Tuning a minibinder against a bacterial tRNA methyltransferase

A protein surface that mixes nonpolar patches with charged side chains poses a double problem: a binder must cover the former with groups of matching shape without burying the latter unpaired. The site here has that character, with helices rich in aliphatic and aromatic residues beside an arginine-bearing loop. It belongs to a putative bacterial tRNA (cytidine(34)-2'-O)-methyltransferase, and the binder is a helical miniprotein of 63 residues. All structures and binding effects described here are computed, and none is measured.

Target sequence: MLHVIFYQPRIAGNTGAAIRLAACTGATLHVVEPTVFDFEDTKLKRAGLDYHDLAHLQRHPDLDDCFAAIPGKIYAFTGHTEVMLPSVHFQDGDALMFGPEDTGLPVPVMDDPRVTSRVRIPMLEGRRSLNLAISAAVGLYFAWGQLGYVGGV

Starting binder: MIDLDDERRYRIAMRILRSIFRPLLRSSGGEGSPDLEEDLRIALELIAAQIEANRARRERRRR

Predicted starting complex, target first:
Amino acid sequence: MLHVIFYQPRIAGNTGAAIRLAACTGATLHVVEPTVFDFEDTKLKRAGLDYHDLAHLQRHPDLDDCFAAIPGKIYAFTGHTEVMLPSVHFQDGDALMFGPEDTGLPVPVMDDPRVTSRVRIPMLEGRRSLNLAISAAVGLYFAWGQLGYVGGV
Amino acid sequence: MIDLDDERRYRIAMRILRSIFRPLLRSSGGEGSPDLEEDLRIALELIAAQIEANRARRERRRR
Repeated sequence: MLHVIFYQPRIAGNTGAAIRLAACTGATLHVVEPTVFDFEDTKLKRAGLDYHDLAHLQRHPDLDDCFAAIPGKIYAFTGHTEVMLPSVHFQDGDALMFGPEDTGLPVPVMDDPRVTSRVRIPMLEGRRSLNLAISAAVGLYFAWGQLGYVGGV
Repeated sequence: MIDLDDERRYRIAMRILRSIFRPLLRSSGGEGSPDLEEDLRIALELIAAQIEANRARRERRRR
């Protein structure tokens, strides 16, 4: 099982898409609070999420609680590294961590000793960052593909 | 050139990702998200490149 971590996401729609991504791939989405949106409102219903999709979501009050739930290595996705996604070798239980799109992960979070490495998704020079949920999909499919798409049809 | 198994996996990824992002596209009216549609296209290209890279690594391991 792979894990995706959203550190303090801002937009409910991106988190909703990531919950469905986790459900479709057999991953778990971890959200580190606080968030500016509420998980109990109808915005999650508009994302097309059902009871089974939400079983792939875990909410955490802080980073310590979240990292305690991760059995494998933790990779912090950021533009501020020379470590490119294709060079990473993922294993079962590993986590891919993302911050808010425009601000990214805070330096103290990326420098946490429990973070194994920073990782960058390759982009053309001068391009804006990908949407948060799409970045998670790219990273997750890279990792899942390295594991042979176990459980995929 | 992508073999049949890799092309099938790419088509599966494309179907899943379109399903995941369809609600976001609908909430913007389907016309208000050119950045999201472009980001999705880029994501599919990166996934296809990963499939090709994995095939190349398998070929090198045969030595």

Each round mutates the parent sequence, meaning the best design so far, and is judged against it. Mutations always refer to the binder. The starting design has no reliably predicted binding mode, so its contacts are unknown.

Round 1. R57E reverses a charge in helix 3, at a position with no established contacts. The variant ranks about the same, and the parent stays. Its placement on the target remains uncertain, so the result says little about the surroundings of this residue.

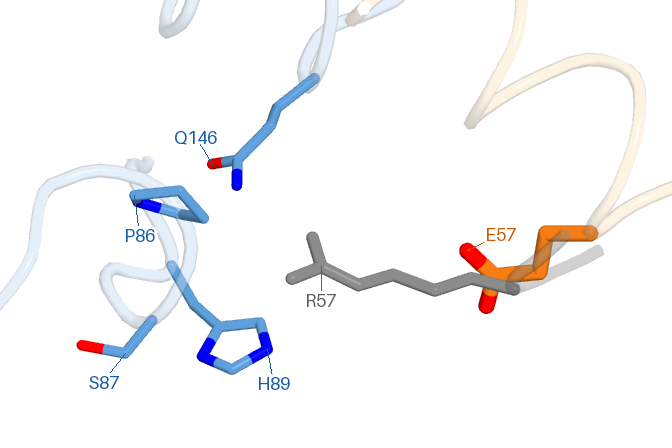
R57E with target P86, S87, H89 and Q146, drawn, as in every close-up, with the old side chain gray, the new one orange and target residues blue. The close-ups each come from a single predicted structure, whose polar contacts are dashed; the text counts only contacts that most of the models share.

Round 2. A43F+L46M puts an aromatic ring in place of a methyl group and swaps a leucine for a flexible methionine, both in helix 3. Neither original residue has a known partner. The pair underperforms in silico and is dropped. No dependable complex emerges. Added bulk may be the trouble, but the two effects cannot be separated.

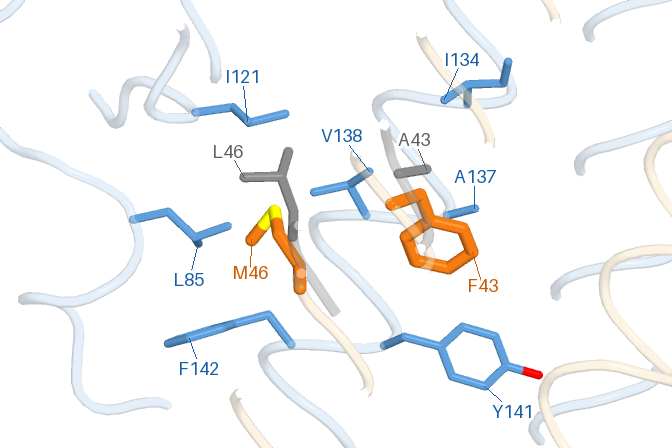
A43F+L46M with target L85, I121, I134, A137, V138, Y141 and F142.

Round 3. I16L+I20L changes two helix 1 isoleucines, whose contacts are also unknown, into their isomer leucine. This design ranks worse and is set aside. The binding mode is still unresolved, leaving no contacts to explain the loss. Leucine generally suits helices better than isoleucine, but that is evidently not enough here.

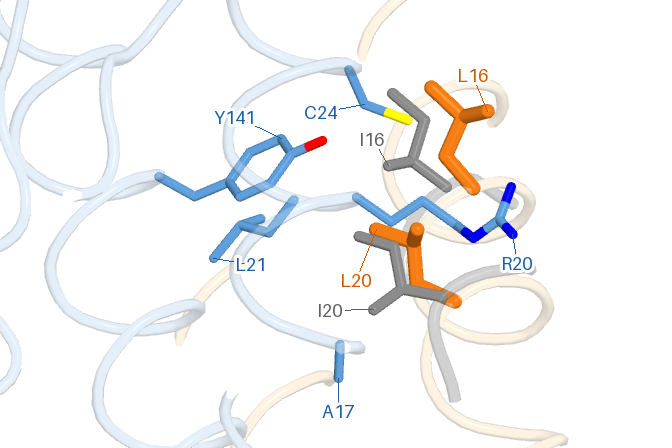
I16L+I20L with target A17, R20, L21, C24 and Y141.

Round 4. I12M replaces a branched helix 1 side chain, with no assignable contacts, by a longer, unbranched one. The mutant is predicted to bind more tightly and becomes the parent sequence. A credible complex now appears, with M12 lying against target W144, G152 and V153. Methionine probably has the reach and flexibility to settle between the tryptophan ring and the end of the target chain.

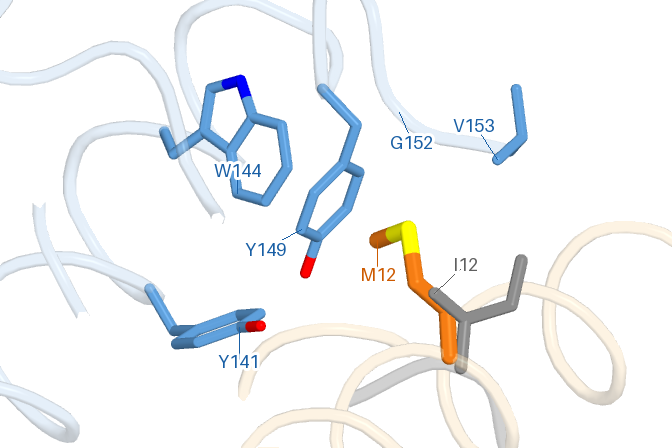
I12M with target Y141, W144, Y149, G152 and V153.

Round 5. I51F places an aromatic ring in helix 3, where the isoleucine only grazes target Y149. Predicted binding is weaker, so I51 stays. The binder is no longer placed with confidence. A ring beside a tyrosine can offer stacking, but this one may be too large or poorly angled for the space.

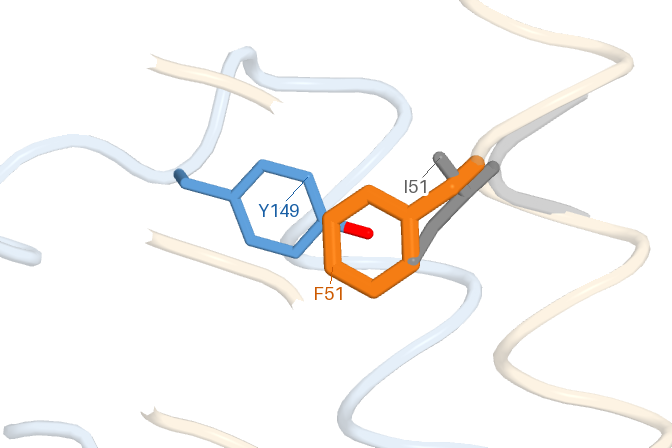
I51F with target Y149.

Round 6. A43P alters a helix 3 alanine in light contact with target I134 and V138. The variant ranks far worse and is discarded. It has no well-defined binding mode. Proline lacks the amide hydrogen that a helix needs for backbone hydrogen bonding, and its ring adds bulk, so it likely distorts a stretch that sits close to the target.

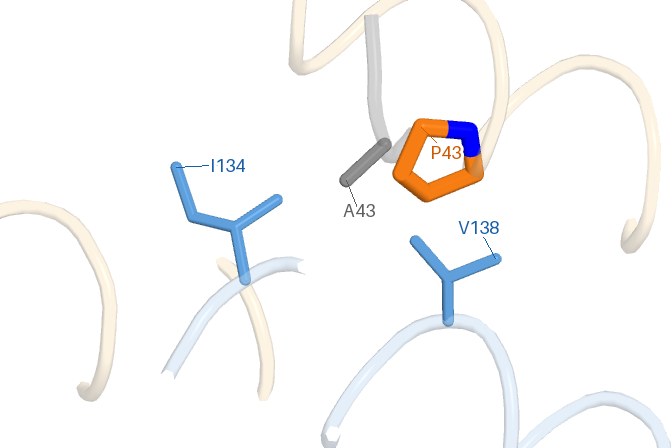
A43P with target I134 and V138.

Round 7. D35L removes a negative charge from helix 3. The aspartate rests against target R128, forming a salt bridge and a backbone hydrogen bond with it. The ranking hardly moves, and D35 is retained. Leucine loses the salt bridge but preserves the packing and the hydrogen bond, which suggests that this particular charge pair contributes little.

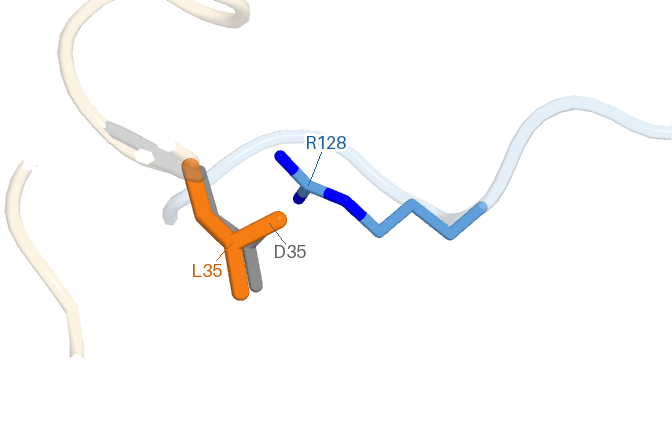
D35L with target R128.

Round 8. I20V trims one carbon from a helix 1 residue that nestles against target A17, R20 and L21. The mutant outperforms the parent in silico and replaces it. Valine touches the same residues, so no new partner accounts for the gain. A snug space may accept the smaller group with less strain, which would also fit the setback when leucine was tried here in a double mutant.

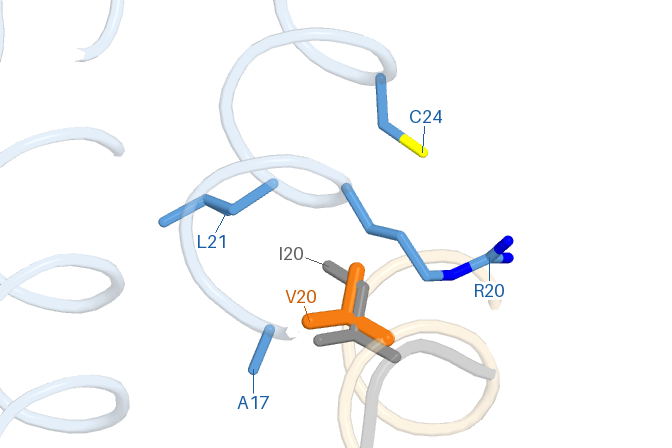
I20V with target A17, R20, L21 and C24.

Round 9. R57L puts a nonpolar side chain on helix 3 where the arginine has no lasting contact with the target. Predicted binding is essentially unchanged, and the mutation is not kept. Leucine finds no stable partner either. Together with the neutral glutamate result, this suggests that position 57 lies outside the working interface.

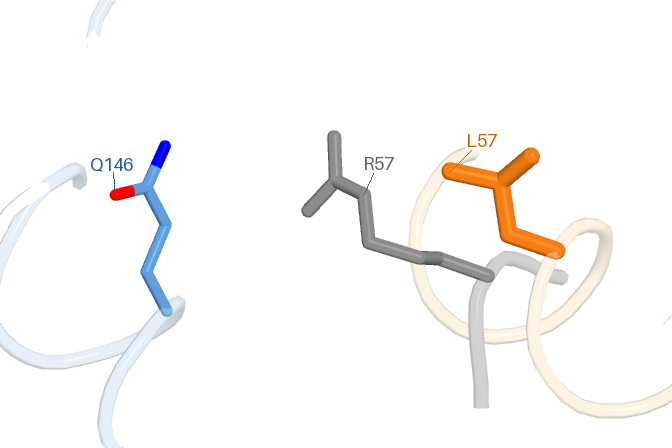
R57L with target Q146.

Round 10. D35E lengthens by one methylene the acid that pairs with target R128. The design ranks level with the parent, which stands. Glutamate maintains the packing and backbone hydrogen bond but, despite its charge, shows no salt bridge. Aspartate, leucine and glutamate all fare alike, so the contacts they share probably matter more than side-chain identity.

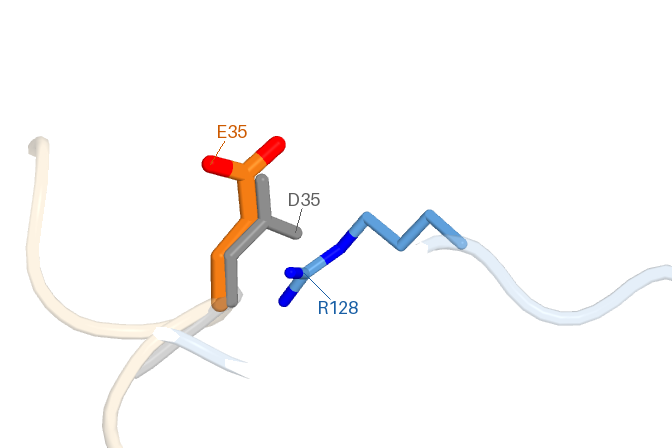
D35E with target R128.

Round 11. D39S shortens and neutralizes another helix 3 aspartate. D39 forms a salt bridge with target R128, hydrogen-bonds to the backbone of N131, and lies against L130 and I134. The mutant is predicted to bind much more weakly and is rejected. Its position on the target becomes uncertain. Serine probably cannot stand in for a carboxylate that engages both an arginine and the loop backbone. Two acids paired with the same arginine can thus differ greatly in importance.

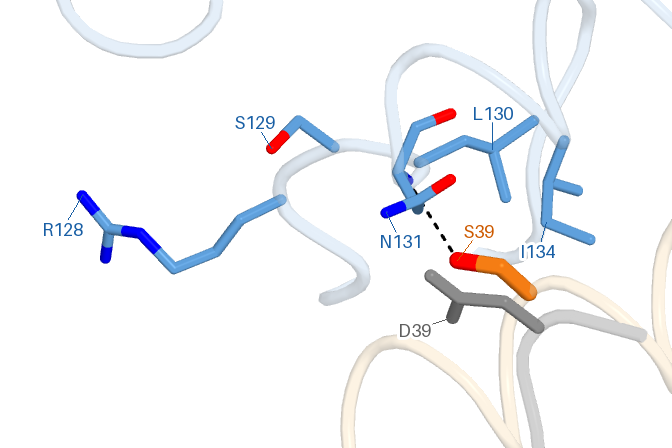
D39S with target R128, S129, L130, N131 and I134.

Round 12. R15K+I47G changes both contacting helices. R15 in helix 1 hydrogen-bonds to the backbone of target V153, while I47 in helix 3 leans on target Y141. The combination underperforms badly in silico, and the parent is unchanged. No reliable complex remains. Lysine may miss the arginine's hydrogen bond, and glycine removes nonpolar surface while loosening the helix. Either or both could be responsible.

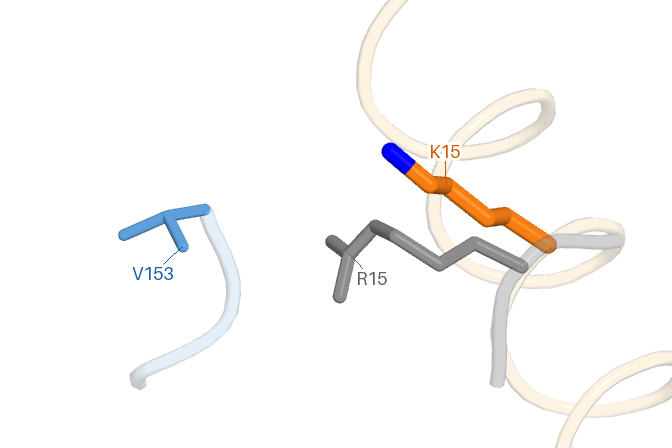
R15K with target V153.

Round 13. A43I puts a branched, nonpolar side chain where alanine just brushes target I134 and V138. Predicted binding weakens sharply, so the alanine stays. Confidence in the binding mode is lost too. Isoleucine, proline and the pair containing phenylalanine all do worse, which suggests that helix 3 passes too close to the target for anything much bigger than a methyl group. A light contact need not mean spare room.

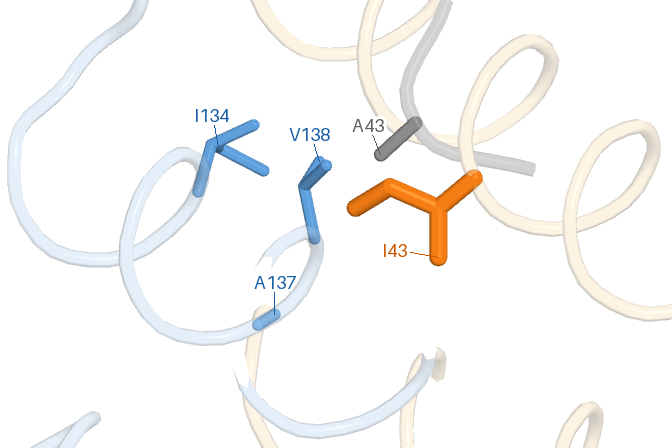
A43I with target I134, A137 and V138.

Round 14. V20M lengthens the helix 1 side chain seated against target A17, R20 and L21. The variant ranks far below the parent and is abandoned. It cannot be placed reliably on the target. With valine ahead of both isoleucine and methionine, limited space is the likeliest explanation. The residue that helps at position 12 apparently crowds this site.

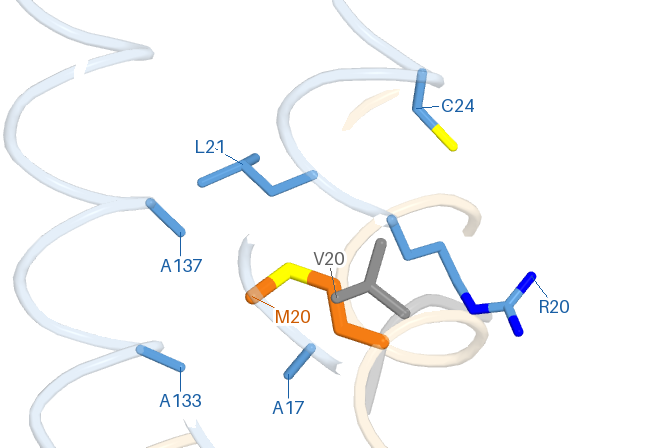
V20M with target A17, R20, L21, C24, A133 and A137.

Round 15. I16T+N54L makes one position more polar and another less so. I16 in helix 1 contacts target C24, and N54 in helix 3 skims target G145 and Q146. The pair is predicted to bind much more tightly and becomes the parent sequence. T16 still meets C24, while L54 now sits firmly against G145. Glycine leaves a bare patch of helix that leucine may cover well, and threonine may ease crowding while keeping isoleucine's branched shape. Neither mutation is tested alone, so the gain belongs to the pair.

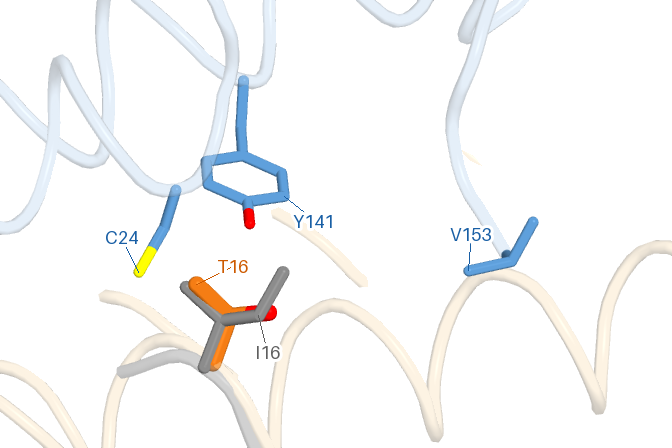
I16T with target C24, Y141 and V153.

Round 16. I2L+D3T alters the binder's N-terminal loop, where neither residue has a persistent target contact. The design performs about equally in silico, and the parent is retained. L2 and T3 also stay clear of the target, which probably explains the indifference.

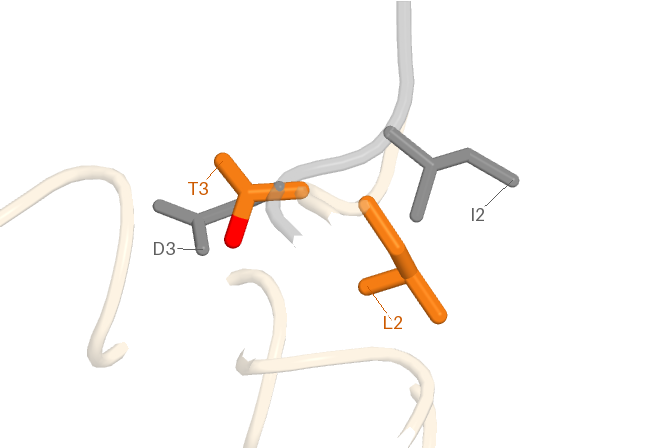
I2L+D3T, with no target residue near enough to be drawn.

The best design overall carries I12M+I16T+I20V+N54L. It ranks far better than the start and has a confidently predicted interface.

Final binder: MIDLDDERRYRMAMRTLRSVFRPLLRSSGGEGSPDLEEDLRIALELIAAQIEALRARRERRRR

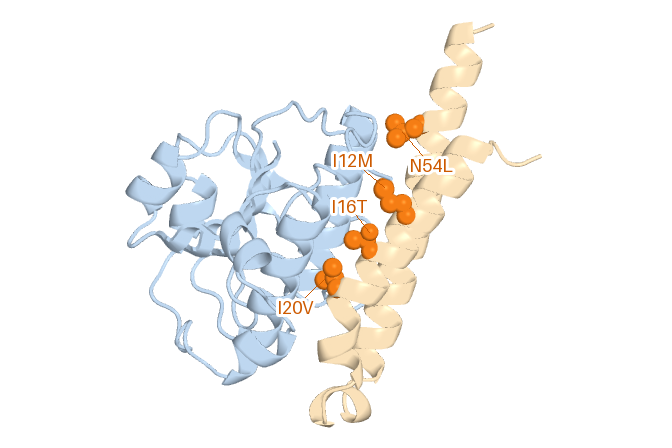
The final complex, with the target pale blue, the binder pale orange and the side chains that differ from the start as orange spheres.

The predictions favor a binder that lays two helices across this target with closely sized side chains. On helix 1, they favor a flexible methionine at position 12, against target W144, Y149, G152 and V153, and a compact valine at position 20, against target A17, R20 and L21. Threonine at 16, beside target C24, is favored jointly with leucine at 54, over target G145. Helix 3 also wants an aspartate at 39 for target R128 and the N131 backbone, a small alanine at 43, and isoleucine rather than phenylalanine at 51, beside target Y149.

Binder R15 and I47 are best kept, although they are only tested together. In the model, binder L17, F21, L36, L40, I42 and L46 add nonpolar packing, E38 pairs with target R127, and Q50 hydrogen-bonds to the backbone of target F142, but their individual contributions are unknown. Binder positions 2, 3, 35 and 57 tolerate the substitutions tried. The changes to avoid are extra bulk at 20, 43 or 51, proline or glycine in the contacting stretch of helix 3, and loss of the carboxylate at 39.